# Designing a minibinder against a POLO box duplicated region

The target is a POLO box duplicated region from Synechococcaceae, possibly a single domain of a larger protein.

Target sequence: MPASPALAAADAEPLEQRLAAWPSWSLPAPLPRPGQGDLIYPAWFAGRWQATNHDPSGTEPDLHYEVRFSANPQGQVVGDRAFNAAAIGQALLGEQLLQVRNDPHNPNRQLALLAGDQQLESTVVGRRTGLSSTQCFLADELALQVMHGPGDPRVSRVETLSRYALVSPNRIEAEQWQASYGSPAQGLAAEARRSWRGELVLERLDQERPT

The starting binder has 76 residues: EDLFDFVEDNKDLDKITKKELRKLVRKYAKENGVSSSSVSIALAIVDRFGDDDDIIGPRFLFFFFFFMFNLLPPDS

Modelled complex:
């Protein structure tokens, strides 16, 4: 008997249910803690990609930057989080973003160095992934954001749910739904304070041209 | 109230211009005692895109207010 696709659909179903509630997201989100491992992507993410970030409102121009994904020592495809975060961060913040570094002991944690001796620490504290097909991948991450500076640290939470579709070997089309939340010090339960939805296209860069 | 609430109380976010956002950031900072270095960072980010009379888009506003919540704390 052929294997049922219901297992793959069930893997994505909690995320499809989450999407149905957007933009009315609240915490707690149905996102397990990620443990020690990174977000694992389908094999078709491997390589370097030109990203085009499109604002569907049409008010802002597209942003363009490179992102990349590669195999970890276990052969699983992961994002280069520091590189990718720096690429989109510099497109948004320009010279105010100085550097992004990975925590060498936790792939789920990055430190962004900003102008003015400000440092933004980002830690993924919730994650769920699913495949709705072999060519359609969903990932939802909740990040705890801690800004370090001259005063007391300031804390917020950001959730990003992404749906990626491999539409050809060299093209991924995606949508991203984002929400921000206040500090967990005001309660673990929270309603989204701000929400945004965007579109992302990744076009592969690492093919050699024929001579 | 944080910068987002302050700005929303003063202008329709669908129609806010770059010039208007700069003015509100400065007013918020003065009223809340925000450091001059934090204000300079916020204004440098606002100045990155568009002309003074351009309407600020929703992508920029989402990320701007996300960063400003962390840089320009509500109430001193």
């Amino acid at each position: 008997m052929p294997a049922s696709p219901a297992l793959a659909a069930a893997d994505a179903e909690p995320l499809e249910q989450r999407l149905a509630a957007w933009p009315s997201w609240s915490l707690p989100a149905p996102l397990p803690r990620p443990g020690q491992g990174d977000l694992i992507y389908p094999a078709w993410f491997a390589g370097r990609w030109q990203a085009t970030n499109h604002d569907p409102s049409g008010t802002e121009p597209d942003l363009h930057y490179e992102v990349r994904f590669s195999a970890n020592p276990q052969g699983q495809v992961v994002g280069d989080r520091a590189f990718n975060a720096a690429a989109i961060g510099q497109a948004l913040l320009g010279e105010q973003l100085l550097q992004v570094r990975n925590d060498p002991h936790n792939p789920n944690r990055q430190l962004a160095l900003l102008a003015g001796d400000q440092q933004l620490e980002s830690t993924v504290v919730g994650r769920r992934t699913g495949l709705s097909s072999t060519q359609c991948f969903l990932a939802d991450e909740l990040a705890l954001q801690v800004m370090h500076g001259p005063g007391d640290p300031r804390v917020s939470r950001v959730e990003t749910l992404s749906r990626y579709a491999l539409v050809s070997p060299n093209r991924i089309e995606a949508e991203q739904w984002q929400a921000s939340y206040g500090s967990p010090a005001q309660g673990l339960a929270a309603e989204a304070r701000r929400s945004w939805r965007g579109e992302l296209v990744l076009e592969r860069l690492d093919q050699e041209r024929p001579t | 109230e944080d910068l987002f609430d302050f700005v929303e109380d003063n202008k329709d976010l669908d129609k806010i211009t770059k010039k208007e956002l700069r003015k509100l950031v400065r007013k918020y900072a003065k009223e809340n005692g925000v450091s001059s270095s934090s204000v300079s960072i916020a204004l440098a980010i606002v100045d990155r895109f568009g002309d003074d009379d351009d309407i600020i888009g929703p992508r920029f506003l989402f990320f701007f207010f996300f960063f400003m919540f962390n840089l320009l704390p509500p109430d001193s």

The site spans target strands bearing M147, R154 to S156, Q178 to S180 and R193 to W196, a loop around E60, and a helical patch at A91 to L93. The binder faces it mainly with helices 3 and 4. All structures and binding effects here are computed estimates that only experiments could confirm.

Each step mutates the baseline, meaning the best design so far.

## 1. F60K, F63E and F66Y

Is predicted binding preserved, improved or reduced following F60K, F63E and F66Y? It is reduced, so the starting design remains the baseline.

All three lie in helix 4. K60 keeps the backbone hydrogen bond to target E60, and Y66 adds a hydrogen bond to target Q145. E63 still meets target L92 but loses phenylalanine's contacts with Q178 and W196. Placing a charge among nonpolar groups may be costly, though no mutation is isolated here.

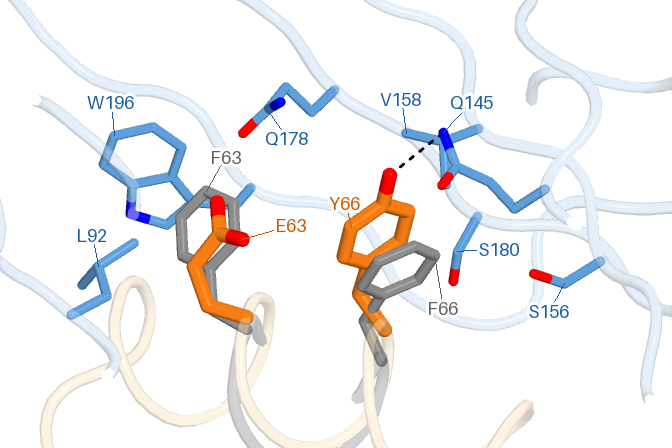
F66Y and F63E near target L92, Q145, Q178 and W196, with old side chains in gray, new ones in orange and target residues in blue. Dashes in these pictures mark polar contacts in a single prediction; a bond that most other predictions lack is treated as absent in the text.

## 2. F49N

After F49N, does predicted binding go down? No, it goes up, and N49 joins the baseline.

In the loop after helix 3, F49 rests against target L92, whereas asparagine makes no lasting contact. Elsewhere, binder I55 reaches target T59, F66 reaches target L120, and F69 forms a backbone hydrogen bond with target R154. Removing the ring may let the binder settle differently.

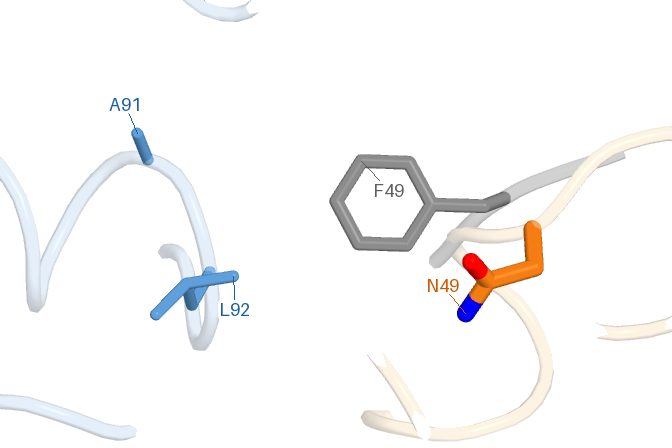
F49N beside target A91 and L92.

## 3. F69Y

Is the F69Y variant expected to bind more tightly than the baseline? Yes, more tightly, and Y69 is carried forward.

Late in helix 4, F69 lies against target R154 and V155. Tyrosine keeps the backbone hydrogen bond to R154, rests against R154 and S156, and adds a hydrogen bond to the V155 backbone. Its hydroxyl probably supplies a polar link without sacrificing the ring.

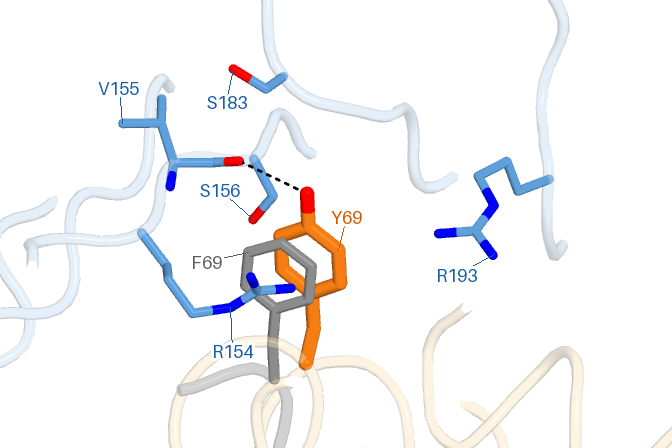
F69Y with target R154, V155 and S156.

## 4. F62W

Does F62W preserve, improve or reduce modelled binding? It reduces it, and F62 stays.

This helix 4 residue sits across target Q178 to S180 and R194 to W196. Tryptophan keeps those contacts and adds a hydrogen bond to Q178, but binder F63 loses Q178 and binder D5 loses its salt bridge to target R193. The larger ring may displace its neighbors.

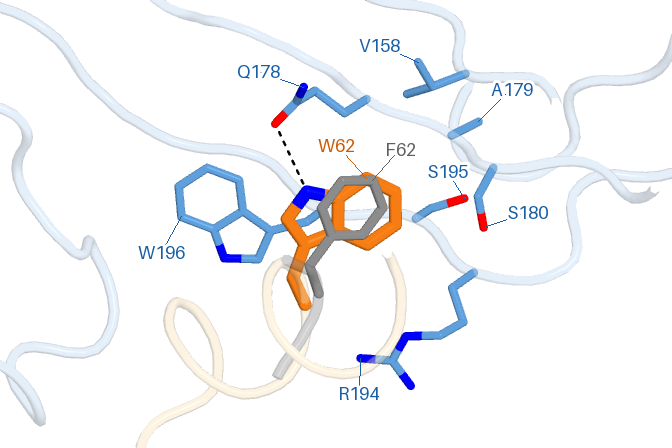
F62W among target Q178 to S180 and R194 to W196.

## 5. R59E

Does predicted binding fall after R59E? Yes, it falls sharply, so the baseline keeps R59.

Near the start of helix 4, arginine forms a salt bridge with target E60 and hydrogen bonds with target N53 and the P61 backbone. Glutamate retains only contact with target W196, and binder D2 and D5 also lose their salt bridges. A shorter, negative side chain seems poorly suited to this acidic loop.

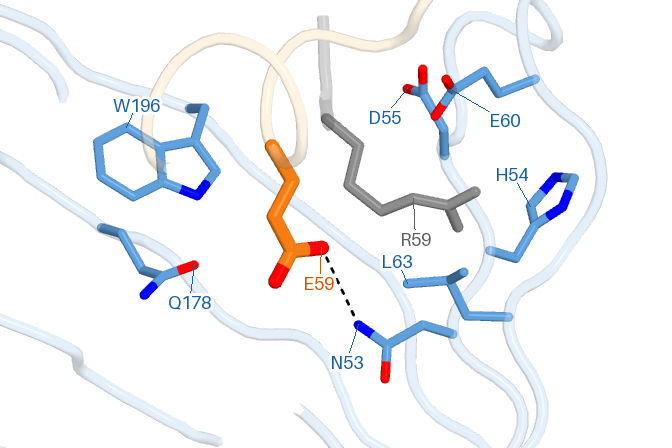
R59E near target N53, D55, E60 and W196.

## 6. F62S

Is the F62S variant predicted to bind more tightly than the baseline? No, much less tightly, and it is discarded.

Of phenylalanine's broad footprint on the target strands, serine keeps only W196. Binder F63 also loses target Q178 and W196. Together with F62W, this suggests that phenylalanine is well sized for the position, with too little bulk costing more than too much.

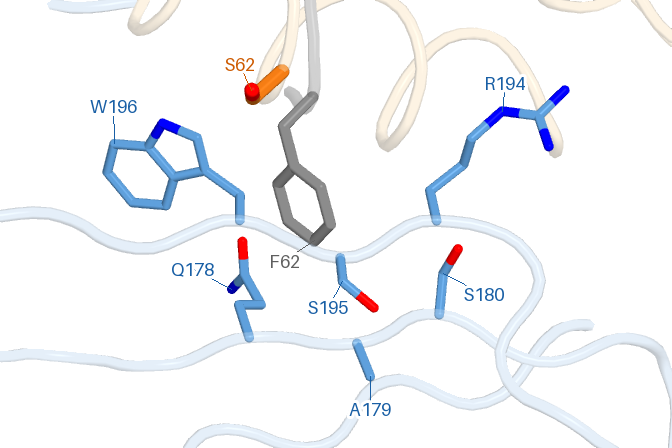
F62S facing target Q178 to S180 and R194 to W196.

## 7. F65L

Is computed binding preserved, improved or reduced following F65L? It is reduced, so F65 remains.

From helix 4, F65 leans against target R194, which leucine only grazes. Binder F67 also loses target L93. A flat aromatic ring can lie along an arginine side chain, and the smaller, branched leucine probably covers it less well.

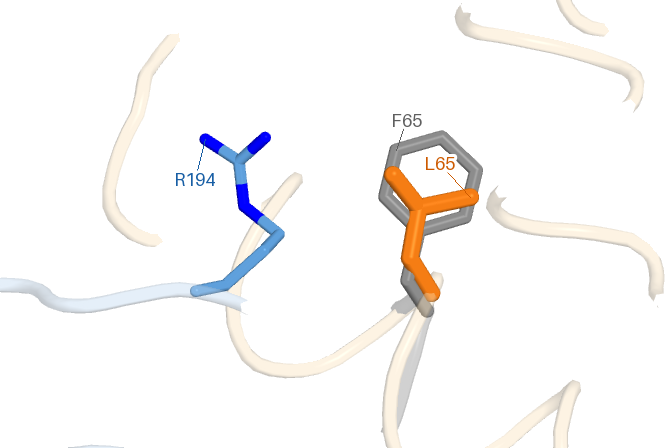
F65L beside target R194.

## 8. A44Q, F66H and Y69R

After A44Q, F66H and Y69R, does predicted binding go down? No, it stays about level, and the baseline is unchanged.

In helix 3, Q44 hydrogen bonds to target Q96, which alanine hardly reaches. H66 gives up target L120 but hydrogen bonds to target Q145, S156 and S180. R69 loses tyrosine's contacts along target R154 to S156 and brings a positive charge near target R193. These gains and losses may cancel.

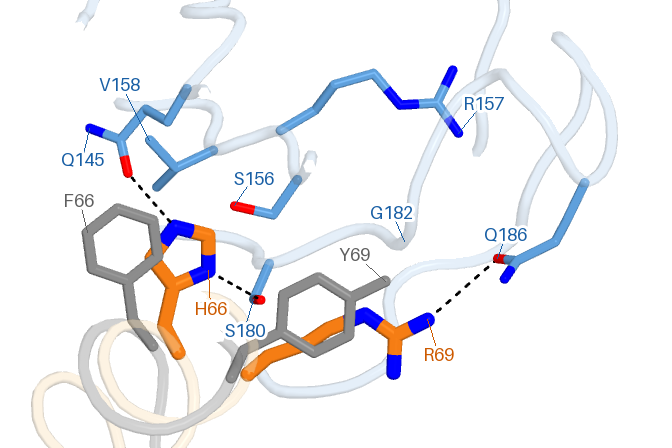
F66H and Y69R near target Q145, S156, V158 and S180.

## 9. A44L, F60L and F66Y

Do A44L, F60L and F66Y give tighter modelled binding than the baseline? No, it is far weaker, and none is kept.

L44 makes fuller contact with target Q96, while L60 loses the backbone hydrogen bond to target E60. Y66 keeps phenylalanine's contacts and hydrogen bonds to target Q145. Binder I41, I45 and F63 lose target A115, Q96 and Q178, respectively. The fit may have shifted, but the cost cannot be assigned to one mutation.

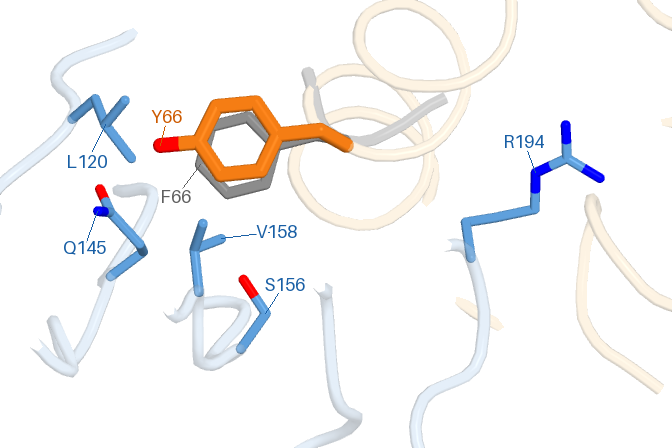
F66Y with target L120, Q145 and V158.

## 10. F4Y, D5W and Y69W

Is predicted binding preserved, improved or reduced with F4Y, D5W and Y69W? It is greatly reduced, so the baseline stands.

In helix 1, Y4 rests on target R194 as phenylalanine does, but W5 merely brushes target R193 where aspartate forms a salt bridge. W69 touches target V155 and S156 without tyrosine's hydrogen bonds. Losing these polar links is a plausible cause, although the effects cannot be separated.

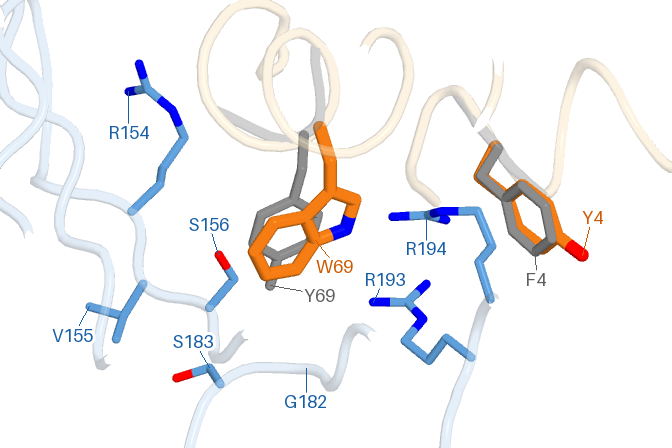
Y69W and F4Y near target R154 to S156, R193 and R194.

## 11. F63L

Does expected binding drop after F63L? Yes, it drops, and F63 is retained.

The binder's new leucine keeps target L92 but loses Q178 and W196, just as glutamate does in step 1. Since leucine is still hydrophobic, the result suggests that this helix 4 position also needs the ring's size or shape.

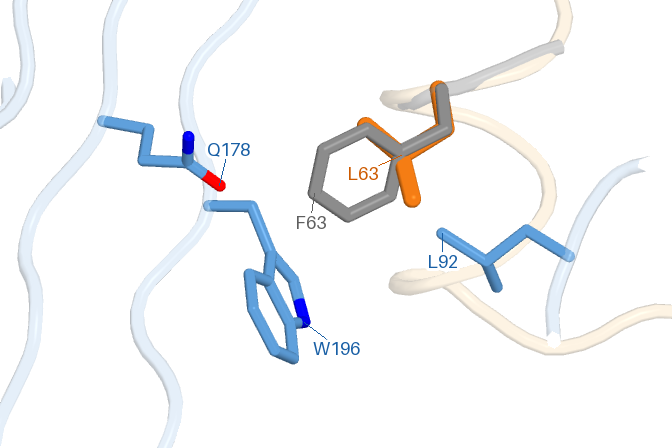
F63L with target L92, Q178 and W196.

## 12. P58Y

Is the P58Y variant predicted to bind more tightly than the baseline? No, less tightly, so P58 stays.

At the start of helix 4, proline touches target D55, S57 and W196. Tyrosine keeps W196 and gains hydrogen bonds with target E60 and the S195 backbone, but leaves D55 and S57. Proline's compact, rigid ring may position the helix better than those bonds do.

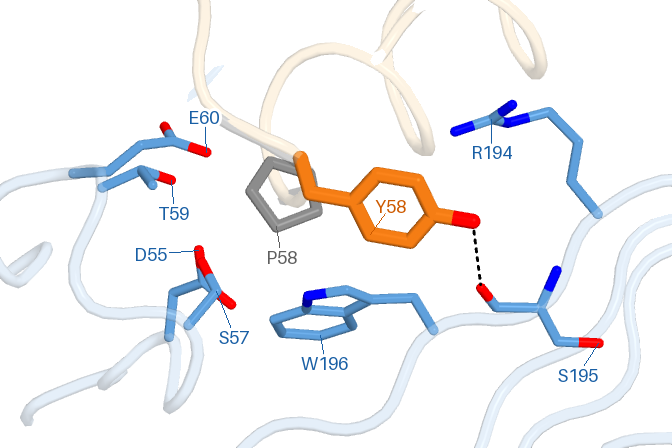
P58Y near target D55, S57, E60, S195 and W196.

## 13. D5P

Does D5P preserve, improve or reduce computed binding? It reduces it greatly and is not kept.

Proline removes this position's salt bridge to target R193. Binder D2 loses R193 too, and F4 loses target R194. Because proline lacks the backbone NH used in helical hydrogen bonding, it may distort helix 1, costing more than the charge alone.

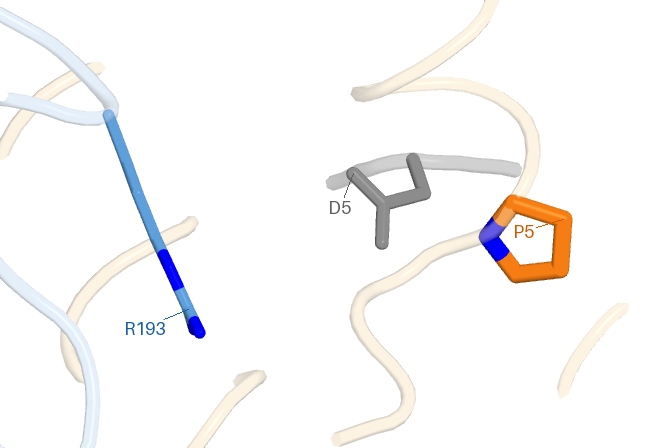
D5P beside target R193.

## 14. D2W

After D2W, does predicted binding go down? Yes, steeply, and the baseline keeps D2.

In the binder's opening loop, D2 forms a salt bridge with target R193, which neutral tryptophan cannot replace. The variant cannot be placed reliably on the target, so its contacts are unknown and the lost charge is only a tentative explanation.

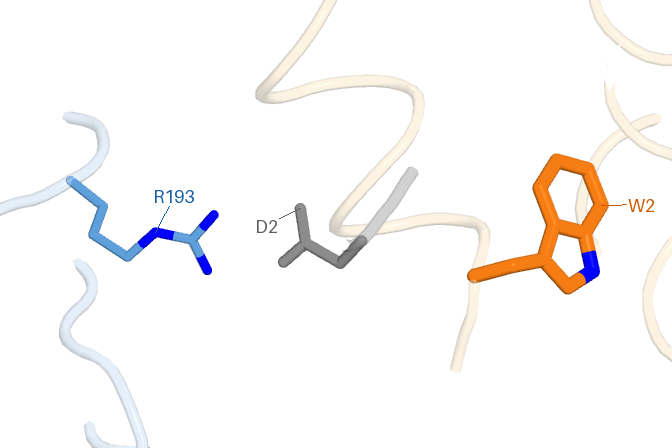
D2W near target R193, with the variant laid onto the earlier design's pose.

## 15. Y69D

Is the Y69D variant expected to bind more tightly than the baseline? No, less tightly, so Y69 remains.

Aspartate forms a salt bridge with target R194 but abandons tyrosine's contacts along target R154 to S156. Binder N70 also loses R154. A new charge pair apparently fails to make up for releasing that strand.

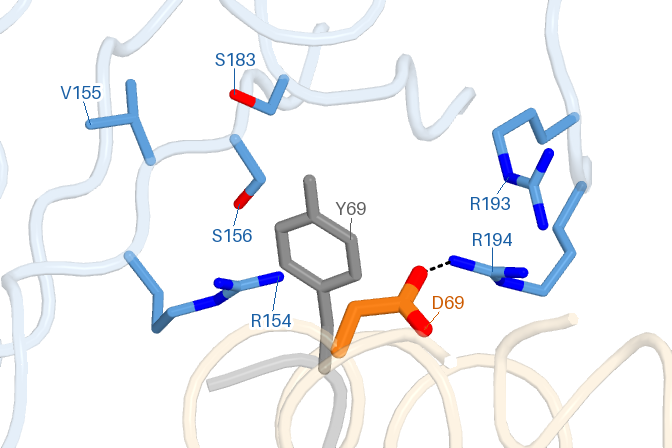
Y69D with target R154 to S156 and R194.

## 16. R48H, F66N and N70L

Is modelled binding preserved, improved or reduced following R48H, F66N and N70L? It is improved, and all three enter the baseline.

In helix 3, H48 keeps the hydrogen bond to the target's A91 backbone and trades the one to L92 for close contact. N66 exchanges contacts with target L120, Q145 and V158 for hydrogen bonds to S180 and R194. L70 keeps target M147 and R154 and extends over V155 and S156.

Polar and nonpolar groups may now be better matched to their surroundings, though the credit belongs to the combination. The gain comes despite binder D5 losing its salt bridge and F63 losing target Q178.

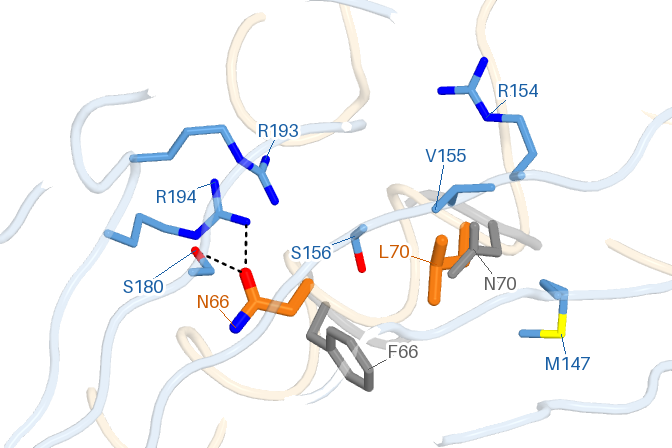
N70L and F66N near target M147, R154 to S156, S180 and R194.

## 17. F60L

Does predicted binding decline after F60L? Yes, it declines, and F60 stays.

Both phenylalanine and leucine make the backbone hydrogen bond to target E60 here, and binder S38 even gains a hydrogen bond to target Q118. The contacts do not explain the decline.

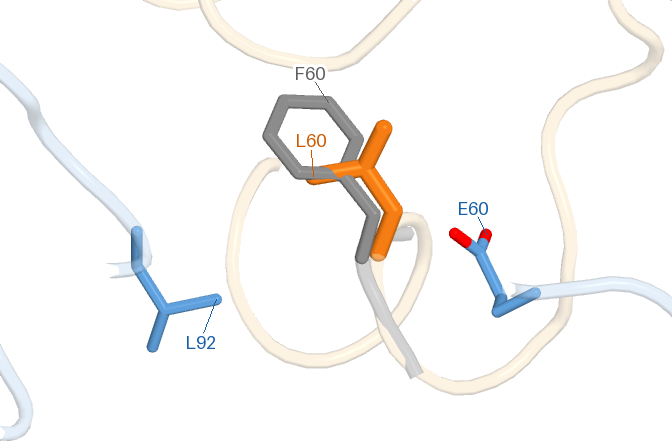
F60L with target E60 and L92.

## What this target wants from a binder

The best design comes from step 16 and carries R48H, F49N, F66N, F69Y and N70L. It is predicted to bind far better than the start, with a confidently modelled interface.

Final sequence: EDLFDFVEDNKDLDKITKKELRKLVRKYAKENGVSSSSVSIALAIVDHNGDDDDIIGPRFLFFFFNFMYLLLPPDS

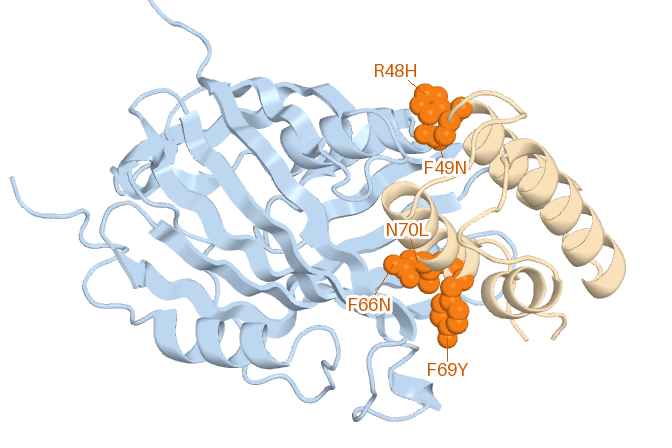
The final complex, with the target in pale blue, the binder in pale orange and side chains that differ from the start as orange spheres.

The predictions favor an interface carried by binder helix 4. Arginine at 59 suits the target's acidic E60 loop, with proline at 58 and phenylalanine at 60 beside it. Phenylalanine is also preferred at 62 across the target strands, at 63 against target L92, and at 65 along target R194. Tyrosine at 69 offers a ring and hydrogen bonding near target R154 to S156.

Around this core, the predictions favor an acidic residue at 2 for target R193 and asparagine over phenylalanine at 49. Histidine at 48, a small polar asparagine at 66 and a nonpolar leucine at 70 are supported only as a set.

They disfavor reversing the charge at 59, resizing the ring at 62, swapping the other favored phenylalanines for leucine, and putting proline at 5. They also caution against giving up a snug fit for an extra hydrogen bond or salt bridge.